Tuning a nanobody against a DUF4269 protein

The target is a DUF4269 domain-containing protein from Tunicatimonas: MDFTNPDYLKTGNERQQQAYHAINQLAVFATLAPYNPVLTGTIPIGIDIPGSDLDIICEVYQPDAFIQDVKARFGYLPGFSVRQTVVQELPTVIINFCYQGWPFELFGQPLPATRQVAYRHMMIEHRILQLASPDFRLVIRQLKQAGMKTEPVFAHLLHLPNSPYDALLALAPFSDEQLFQLLSKNGYTA

The starting nanobody, numbered sequentially along its chain, is: QVQLQESGGGLVQAGGSLRLSCAASGSSFSINDVTWYRQAPGKQREWVATMYSKGLKFYASSVEGRFTLSRDNAKNTVYLQMNSLKPEDTAVYYCNLGSRYFSYWGQGTQVTVSS

The predicted pose of the binder on its target:
Amino acid sequence: MDFTNPDYLKTGNERQQQAYHAINQLAVFATLAPYNPVLTGTIPIGIDIPGSDLDIICEVYQPDAFIQDVKARFGYLPGFSVRQTVVQELPTVIINFCYQGWPFELFGQPLPATRQVAYRHMMIEHRILQLASPDFRLVIRQLKQAGMKTEPVFAHLLHLPNSPYDALLALAPFSDEQLFQLLSKNGYTA
Amino acid sequence: QVQLQESGGGLVQAGGSLRLSCAASGSSFSINDVTWYRQAPGKQREWVATMYSKGLKFYASSVEGRFTLSRDNAKNTVYLQMNSLKPEDTAVYYCNLGSRYFSYWGQGTQVTVSS
């Protein structure tokens, strides 16, 4: 699955198709093309719940130019806000707005999108979901509806030690066989 | 820089109670998830309880009904009230402030439950 191209959403589930429509109507990927945008989070991997955001990570080396470009195009949208901060010792821009009932979050760091933690979490989550039984998705959605965040849900269901966010990333070098054994041990294989 | 300081550990007899504290500087518990872990000698660190920024609380089955999370946002402190303590609760207890983008650990506080 190539998550860097949002076209997979066109043939996805109903929520993914709705997300695709909003993204294209707003032209957000076309507008942000110079920043190598990637949709991350739960919509791409089909574990979203009602009210889930559209999280778009961007490769941003010039924060002020990025903010100016985004504000010029999307600054009129409801809930528009900009925050500059430092995340993982990197200058970070976070921009929020709403469109057609979708909360958007743009997250910019001076890193290629595929090295950003949101992408890396999504990739290991996707691999786990491909190996798991369908029941695993159902349990994930139930816990998320109860208010747990995605990474903690995975860590909880798989009984991972340490911080959920670090523990989940620590699975990235696991083989598919090792991931399958972890799922099987916890009852999430056919 | 985020720094976490655990306190409130000690020696207690089985059936007793302790309240652990985790105080943070450089970040706020009102916008971050806070997790307690524990590690007994020779064992892997295990999850105990998590308080999410929106106030939801989850507990490991081994402690549910006996341990209670709370927080004081003005003091930027999270508490773990531990009641009906058992010898198997003996461990070093760690506070973790974590998100997708951060993971900070305290130094730990020893809890010893004698029979």
């Amino acid at each position: 699955m190539d998550f860097t191209n949002p076209d997979y959403l066109k043939t996805g589930n109903e929520r993914q198709q709705q997300a695709y429509h909003a993204i294209n109507q707003l032209a957000v990927f076309a507008t942000l093309a110079p920043y190598n945008p990637v949709l991350t989070g739960t919509i791409p991997i089909g574990i979203d719940i009602p009210g889930s955001d559209l999280d778009i990570i961007c490769e941003v080396y010039q924060p002020d130019a990025f903010i100016q470009d985004v504000k010029a195009r999307f600054g009129y949208l409801p809930g528009f806000s900009v925050r500059q901060t430092v995340v993982q010792e990197l200058p970070t821009v976070i921009i929020n707005f709403c469109y057609q009932g979708w909360p958007f979050e743009l997250f910019g760091q001076p890193l290629p999108a595929t090295r950003q933690v949101a992408y890396r979490h999504m990739m290991i989550e996707h691999r786990i979901l491909q190996l798991a039984s369908p029941d695993f998705r159902l349990v994930i959605r139930q816990l998320k509806q109860a208010g747990m965040k995605t990474e903690p849900v995975f860590a909880h269901l798989l009984h991972l030690p340490n911080s959920p966010y670090d523990a989940l990333l620590a699975l990235a070098p696991f083989s598919d066989e090792q991931l399958f054994q972890l799922l099987s041990k916890n009852g999430y294989t056919a | 820089q985020v720094q976490l300081q655990e306190s409130g550990g000690g020696l207690v007899q089985a059936g007793g109670s302790l309240r652990l504290s985790c105080a943070a500087s450089g970040s706020s518990f009102s916008i971050n998830d806070v997790t307690w872990y524990r590690q007994a000698p020779g064992k892997q660190r295990e999850w105990v309880a998590t308080m999410y920024s929106k106030g939801l609380k989850f507990y490991a089955s081994s402690v549910e009904g006996r341990f209670t999370l709370s927080r004081d946002n003005a003091k930027n402190t999270v508490y773990l009230q531990m009641n009906s303590l058992k010898p198997e609760d003996t461990a070093v207890y760690y506070c973790n402030l974590g998100s997708r983008y951060f993971s900070y650990w305290g130094q730990g506080t020893q809890v010893t439950v004698s029979s």

All structures here are modeled rather than measured, so read every effect on binding as a prediction.

What happens if the first round makes Asp33→Phe in the nanobody's CDR1? The model rates the mutant less likely to bind than the starting design, which is our reference, or best design so far. Asp33 forms a salt bridge with the target's Lys149, and phenylalanine has no charge with which to keep it. The mutant cannot be placed reliably on the target, so blaming the lost bridge is an inference.

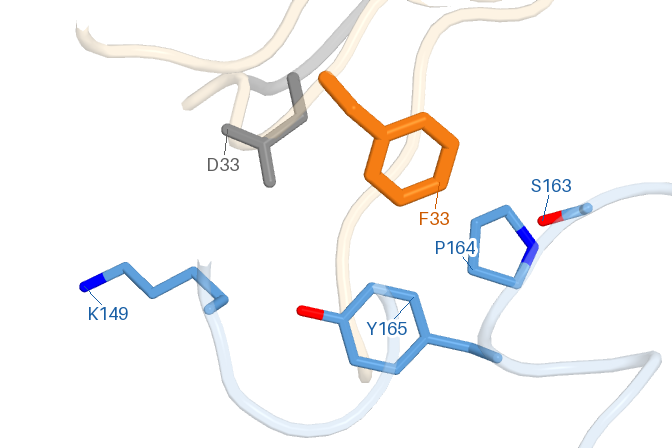
Asp33→Phe near target Lys149, Ser163, Pro164 and Tyr165, with the old side chain gray, the new one orange and target residues blue. Only one of the repeated predictions is pictured each time, with dashes for its possible hydrogen bonds; the description keeps to bonds found in a majority of the models.

How does Tyr52→Met fare in CDR2? Predicted binding becomes less likely. The tyrosine rests against the target's Met148, and with methionine the model finds no dependable arrangement. A flexible chain may be a poor substitute for a broad, rigid ring.

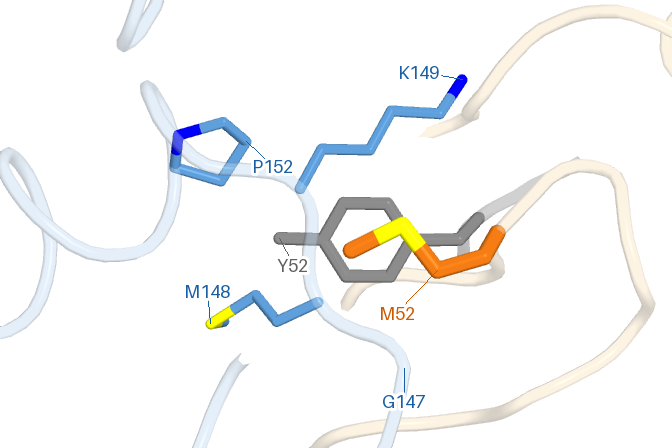
Tyr52→Met with target Gly147, Met148, Lys149 and Pro152.

What about Ser99→Ala in CDR3? This design is also less likely to bind, by the model. Ser99 only grazes the target's Tyr165, yet removing its hydroxyl leaves the complex uncertain. So faint a contact does not explain the result.

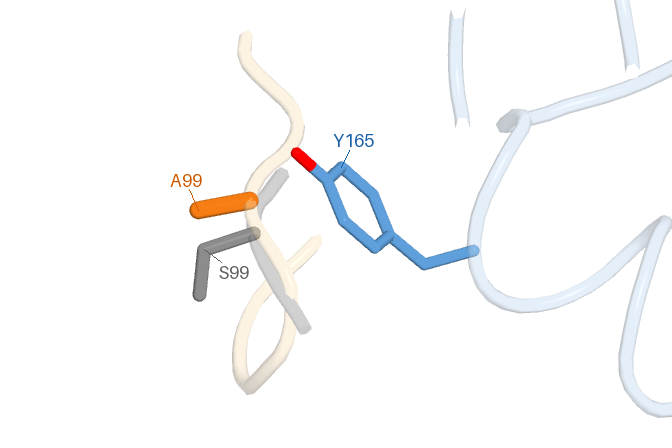
Ser99→Ala beside target Tyr165.

And if the same position grows, with Ser99→Tyr? The computed chance of binding falls, and again no trustworthy placement emerges. Since both a smaller and a larger residue do worse, serine may matter more for the shape of CDR3 than for its brush with target Tyr165.

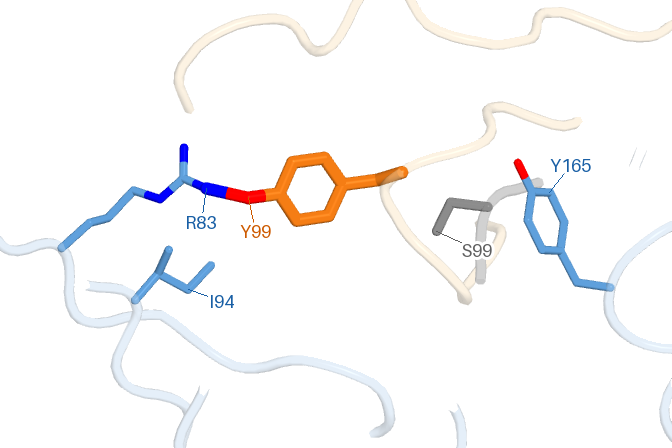
Ser99→Tyr with target Arg83, Ile94 and Tyr165.

What does Arg100→Tyr do, one step along CDR3? It makes binding less likely in the model. Arg100 lies against the target's Val117, Ala118, His121 and Tyr165 and forms a salt bridge with Glu151. Tyrosine offers surface but no positive charge, which may be why the mutant has no convincing fit.

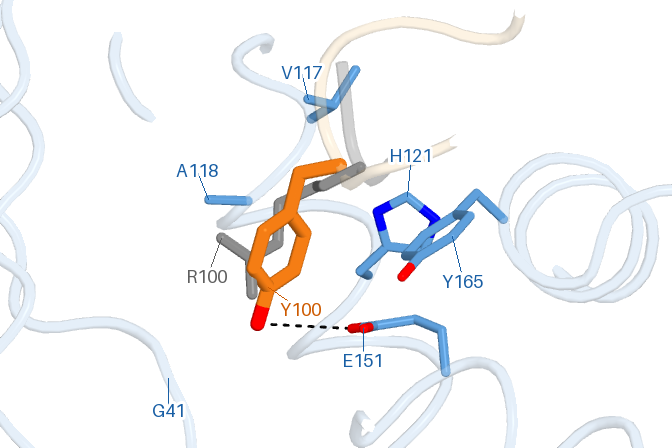
Arg100→Tyr among target Gly41, Val117, Ala118, His121, Glu151 and Tyr165.

Where does Phe58→Arg in CDR2 lead? The model finds this design more likely to bind, and it becomes the reference. Phe58 leaned on the target's Met148. Now the nanobody sits differently, and Arg58 lies along target His159 and hydrogen-bonds to its backbone. A long hydrogen-bond donor suits a loop with exposed backbone, though the repositioning may contribute too.

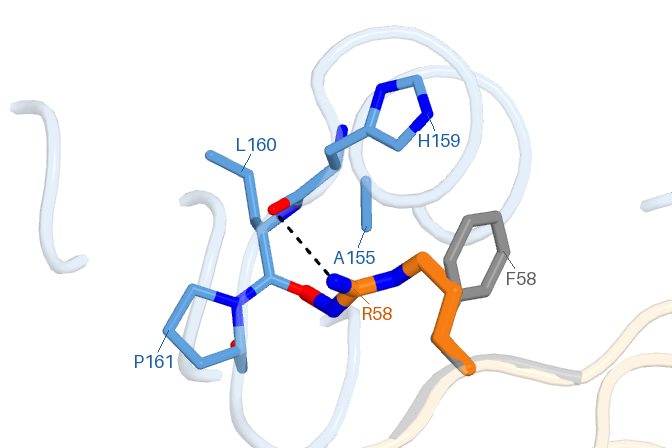
Phe58→Arg with target Ala155, His159, Leu160 and Pro161, the old binder overlaid on the new pose.

With Arg58 in place, what comes of Ser53→Lys in CDR2? The mutant is predicted to be less likely to bind than the new reference. Ser53 skims the target's Gly147 and Met148, whereas lysine finds no lasting partner and the nanobody moves. Its Arg100 leaves target Glu151 and Tyr165 for salt bridges with Asp55 and Glu105, and its Tyr101 loses target Val87. The new bridges apparently do not make up for the disturbed fit.

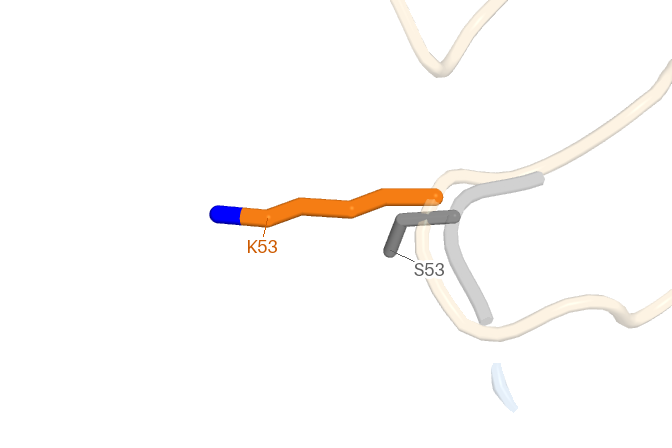
Ser53→Lys, the old binder overlaid on the new pose, with no target residue near enough to draw.

How does the interface respond to Thr50→Tyr, also in CDR2? By the model, binding is less likely. Thr50 makes glancing contact with the target's Asn162 and Pro164, and the tyrosine version cannot be positioned with confidence. There may be too little room for a ring against this loop.

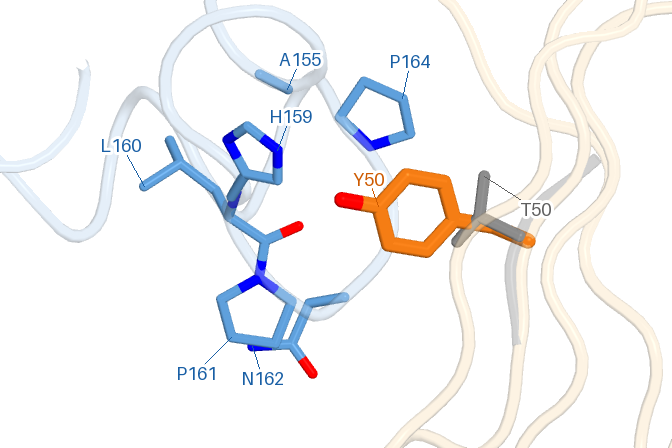
Thr50→Tyr overlaid on the earlier pose, with target Ala155, His159, Leu160, Pro161, Asn162 and Pro164.

Back at position 52, what is the effect of Tyr52→Arg? The predicted likelihood of binding drops. In the current reference, Tyr52 nestles among the target's Met148, Pro152, His156 and Pro164, a largely nonpolar patch. Arginine would bring a charge there with no acidic partner among those residues, and the model settles on no clear complex.

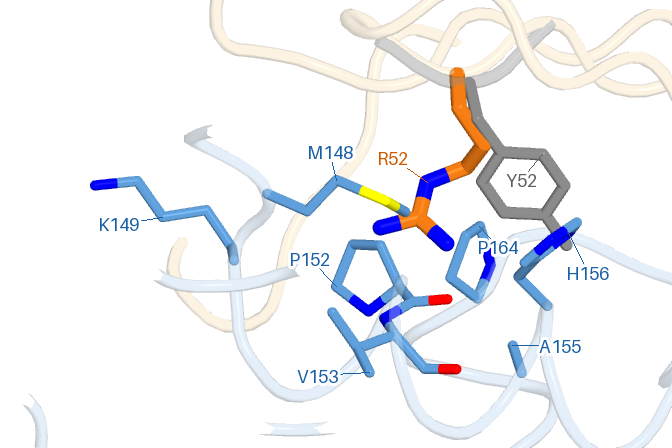
Tyr52→Arg overlaid on the earlier pose, with target Met148, Lys149, Pro152, Val153, Ala155, His156 and Pro164.

And Tyr52→Val? It too comes out less likely to bind in the model, with no reliable placement. Valine is nonpolar but probably too short to span the patch. Taken together, methionine, arginine and valine suggest that the size and flat shape of tyrosine matter, beyond simple hydrophobicity.

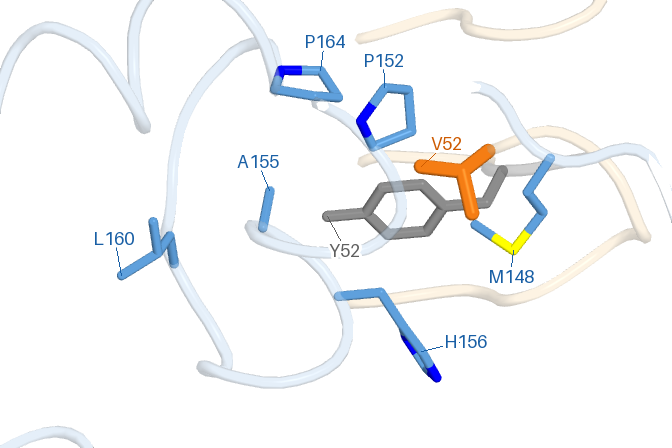
Tyr52→Val overlaid on the earlier pose, with target Met148, Pro152, Ala155, His156, Leu160 and Pro164.

What does Ser103→Lys bring to CDR3? The design is far more likely to bind, by the model, and takes over as the reference. Ser103 had no consistent contact with the target, while lysine reaches Asp166 and forms a salt bridge. Elsewhere, the nanobody's Asp33 gains contact with target Pro164, and its Lys54 with target Gly147. The likely lesson is that an idle position can add a charge pair without sacrificing an existing contact.

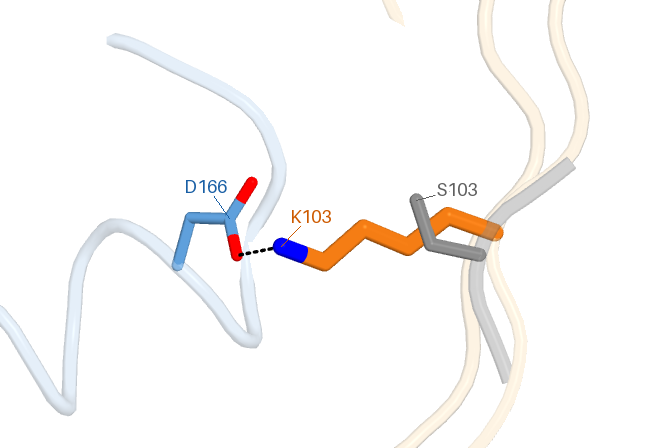
Ser103→Lys beside target Asp166.

Building on Arg58 and Lys103, how does Lys54→Ile in CDR2 turn out? Modeled binding becomes more likely, so the mutation joins the reference. Lys54 hydrogen-bonded to the backbone of the target's Ala146 and lay against Gly147 and Met148. Isoleucine gives up that bond and fits against all of these residues, although the nanobody's Leu56 loses touch with Met148. This nonpolar spot at the end of a helix seems to prefer a hydrophobic partner to a charged one.

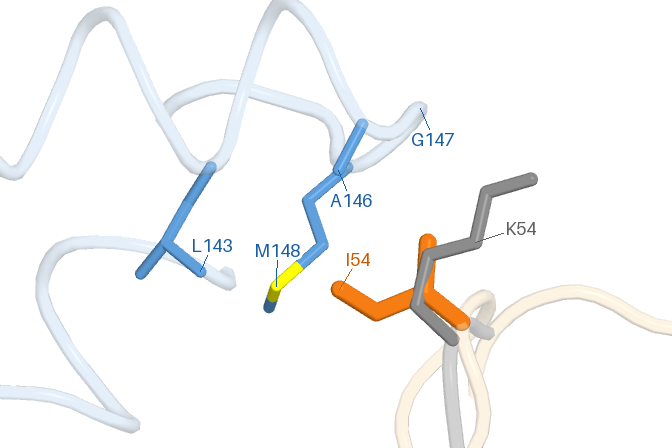
Lys54→Ile with target Leu143, Ala146, Gly147 and Met148.

What if that position then undergoes Ile54→Leu? The model sees about the same chance of binding, and the reference keeps isoleucine. Leucine holds on to target Ala146 and Met148 but not Gly147, while the nanobody's Leu56 regains Met148. Hydrophobic character appears to count for more here than exact branching.

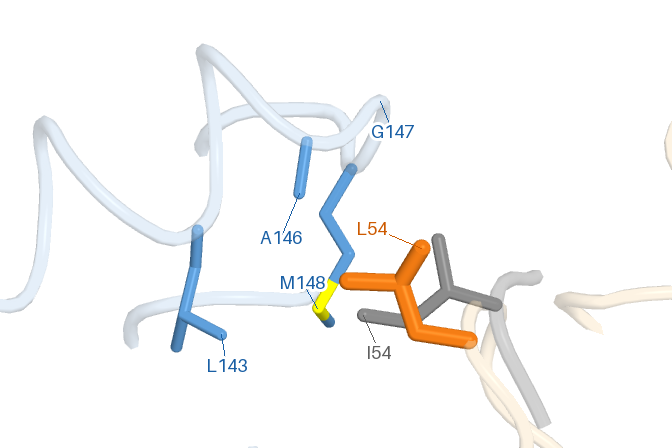
Ile54→Leu with target Leu143, Ala146, Gly147 and Met148.

How about Thr35→Lys in CDR1? The result is a design the model considers less likely to bind. Thr35 sits against the target's Ser163. Lysine keeps that contact and adds Pro164, and the nanobody's Ser53 gains a hydrogen bond to the backbone of target Gly147. But its Asp33 loses Pro152, Tyr37 loses Asn162 and Thr50 loses Pro164. The longer side chain probably pushes its neighbors off the target.

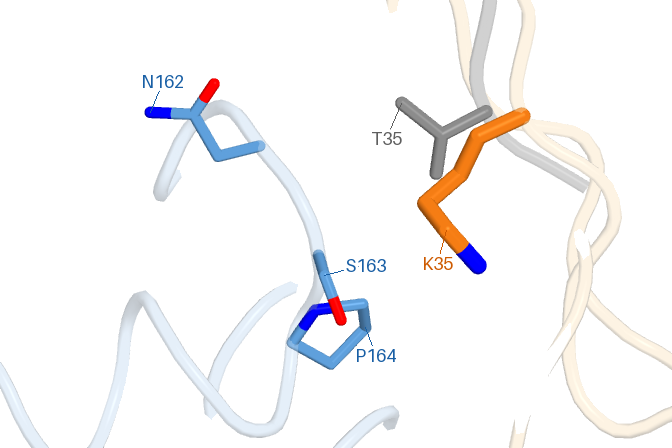
Thr35→Lys with target Asn162, Ser163 and Pro164.

What follows from Phe102→Leu in CDR3? The predicted odds of binding hardly move, and the reference stays as it is. Phe102 touches the target's Val87, leucine makes no persistent contact, and the nanobody's Tyr101 also slips off target Val117. Those particular contacts seem to contribute little.

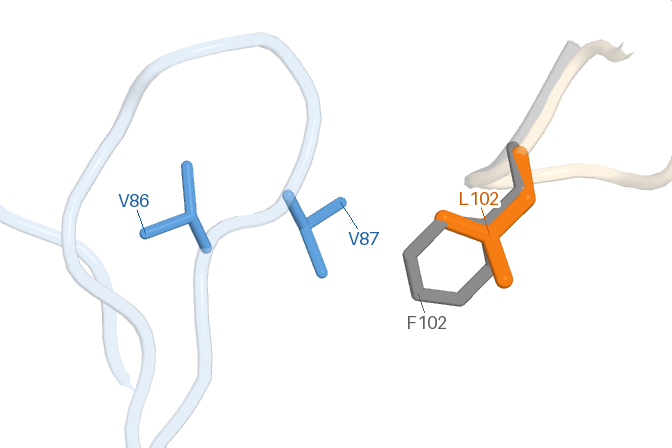
Phe102→Leu near target Val86 and Val87.

And what does Arg58→His change? By the model, the design is about as likely to bind as before, so arginine stays. In this reference, Arg58 hydrogen-bonds to the backbone of target His156 and to His159, which it also lies against. Histidine keeps the close fit with His159 and bonds to the backbone of Leu160 instead. Both residues can make hydrogen bonds that phenylalanine cannot, which may matter more than length or a full positive charge.

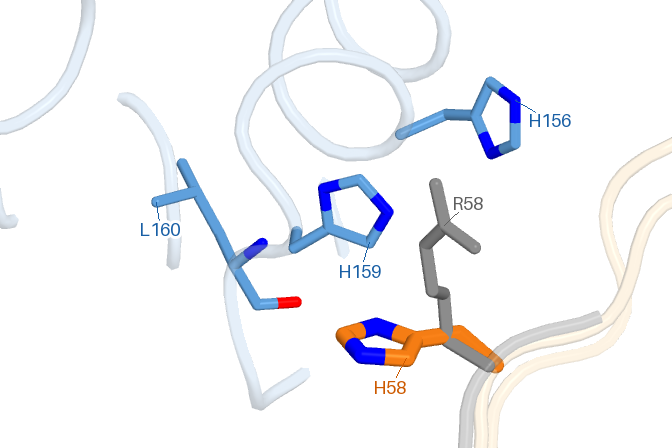
Arg58→His with target His156, His159 and Leu160.

The best design overall carries Lys54→Ile/Phe58→Arg/Ser103→Lys. The model places it confidently and rates it far more likely to bind than the starting nanobody.

Its sequence is: QVQLQESGGGLVQAGGSLRLSCAASGSSFSINDVTWYRQAPGKQREWVATMYSIGLKRYASSVEGRFTLSRDNAKNTVYLQMNSLKPEDTAVYYCNLGSRYFKYWGQGTQVTVSS

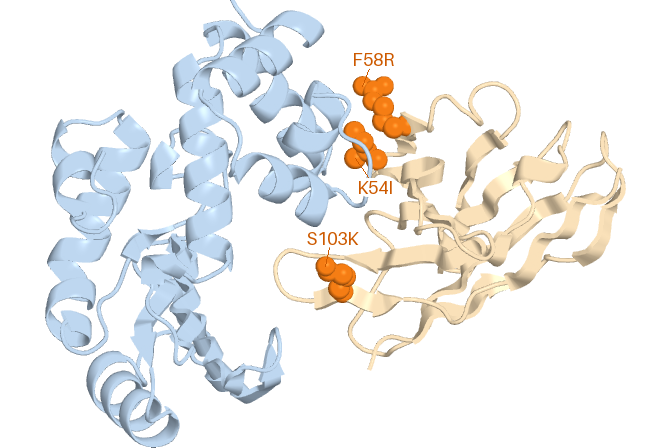
The whole final complex, with the target pale blue, the binder pale orange and the side chains that differ from the start as orange spheres.

So what does this target want from a binder? In CDR3, the predictions favor positive side chains facing its acidic residues: Arg100 for Glu151 and Lys103 for Asp166. Beside them, the nanobody's Tyr101 covers target Val87, Phe107 and Val117, while position 102 tolerates leucine. In CDR2, they favor tyrosine at 52 for the patch around target Met148, Pro152, His156 and Pro164, isoleucine or leucine at 54 against Ala146 and Met148, and a hydrogen-bonding arginine or histidine at 58 near His159.

The target's loop from Pro161 to Pro164 is held by the nanobody's Thr35, Tyr37, Trp47, Thr50 and Asn96, and the predictions favor keeping 35 and 50 small. They also argue against lysine at 53, phenylalanine in place of Asp33, and replacing Ser99, however little that serine touches the target.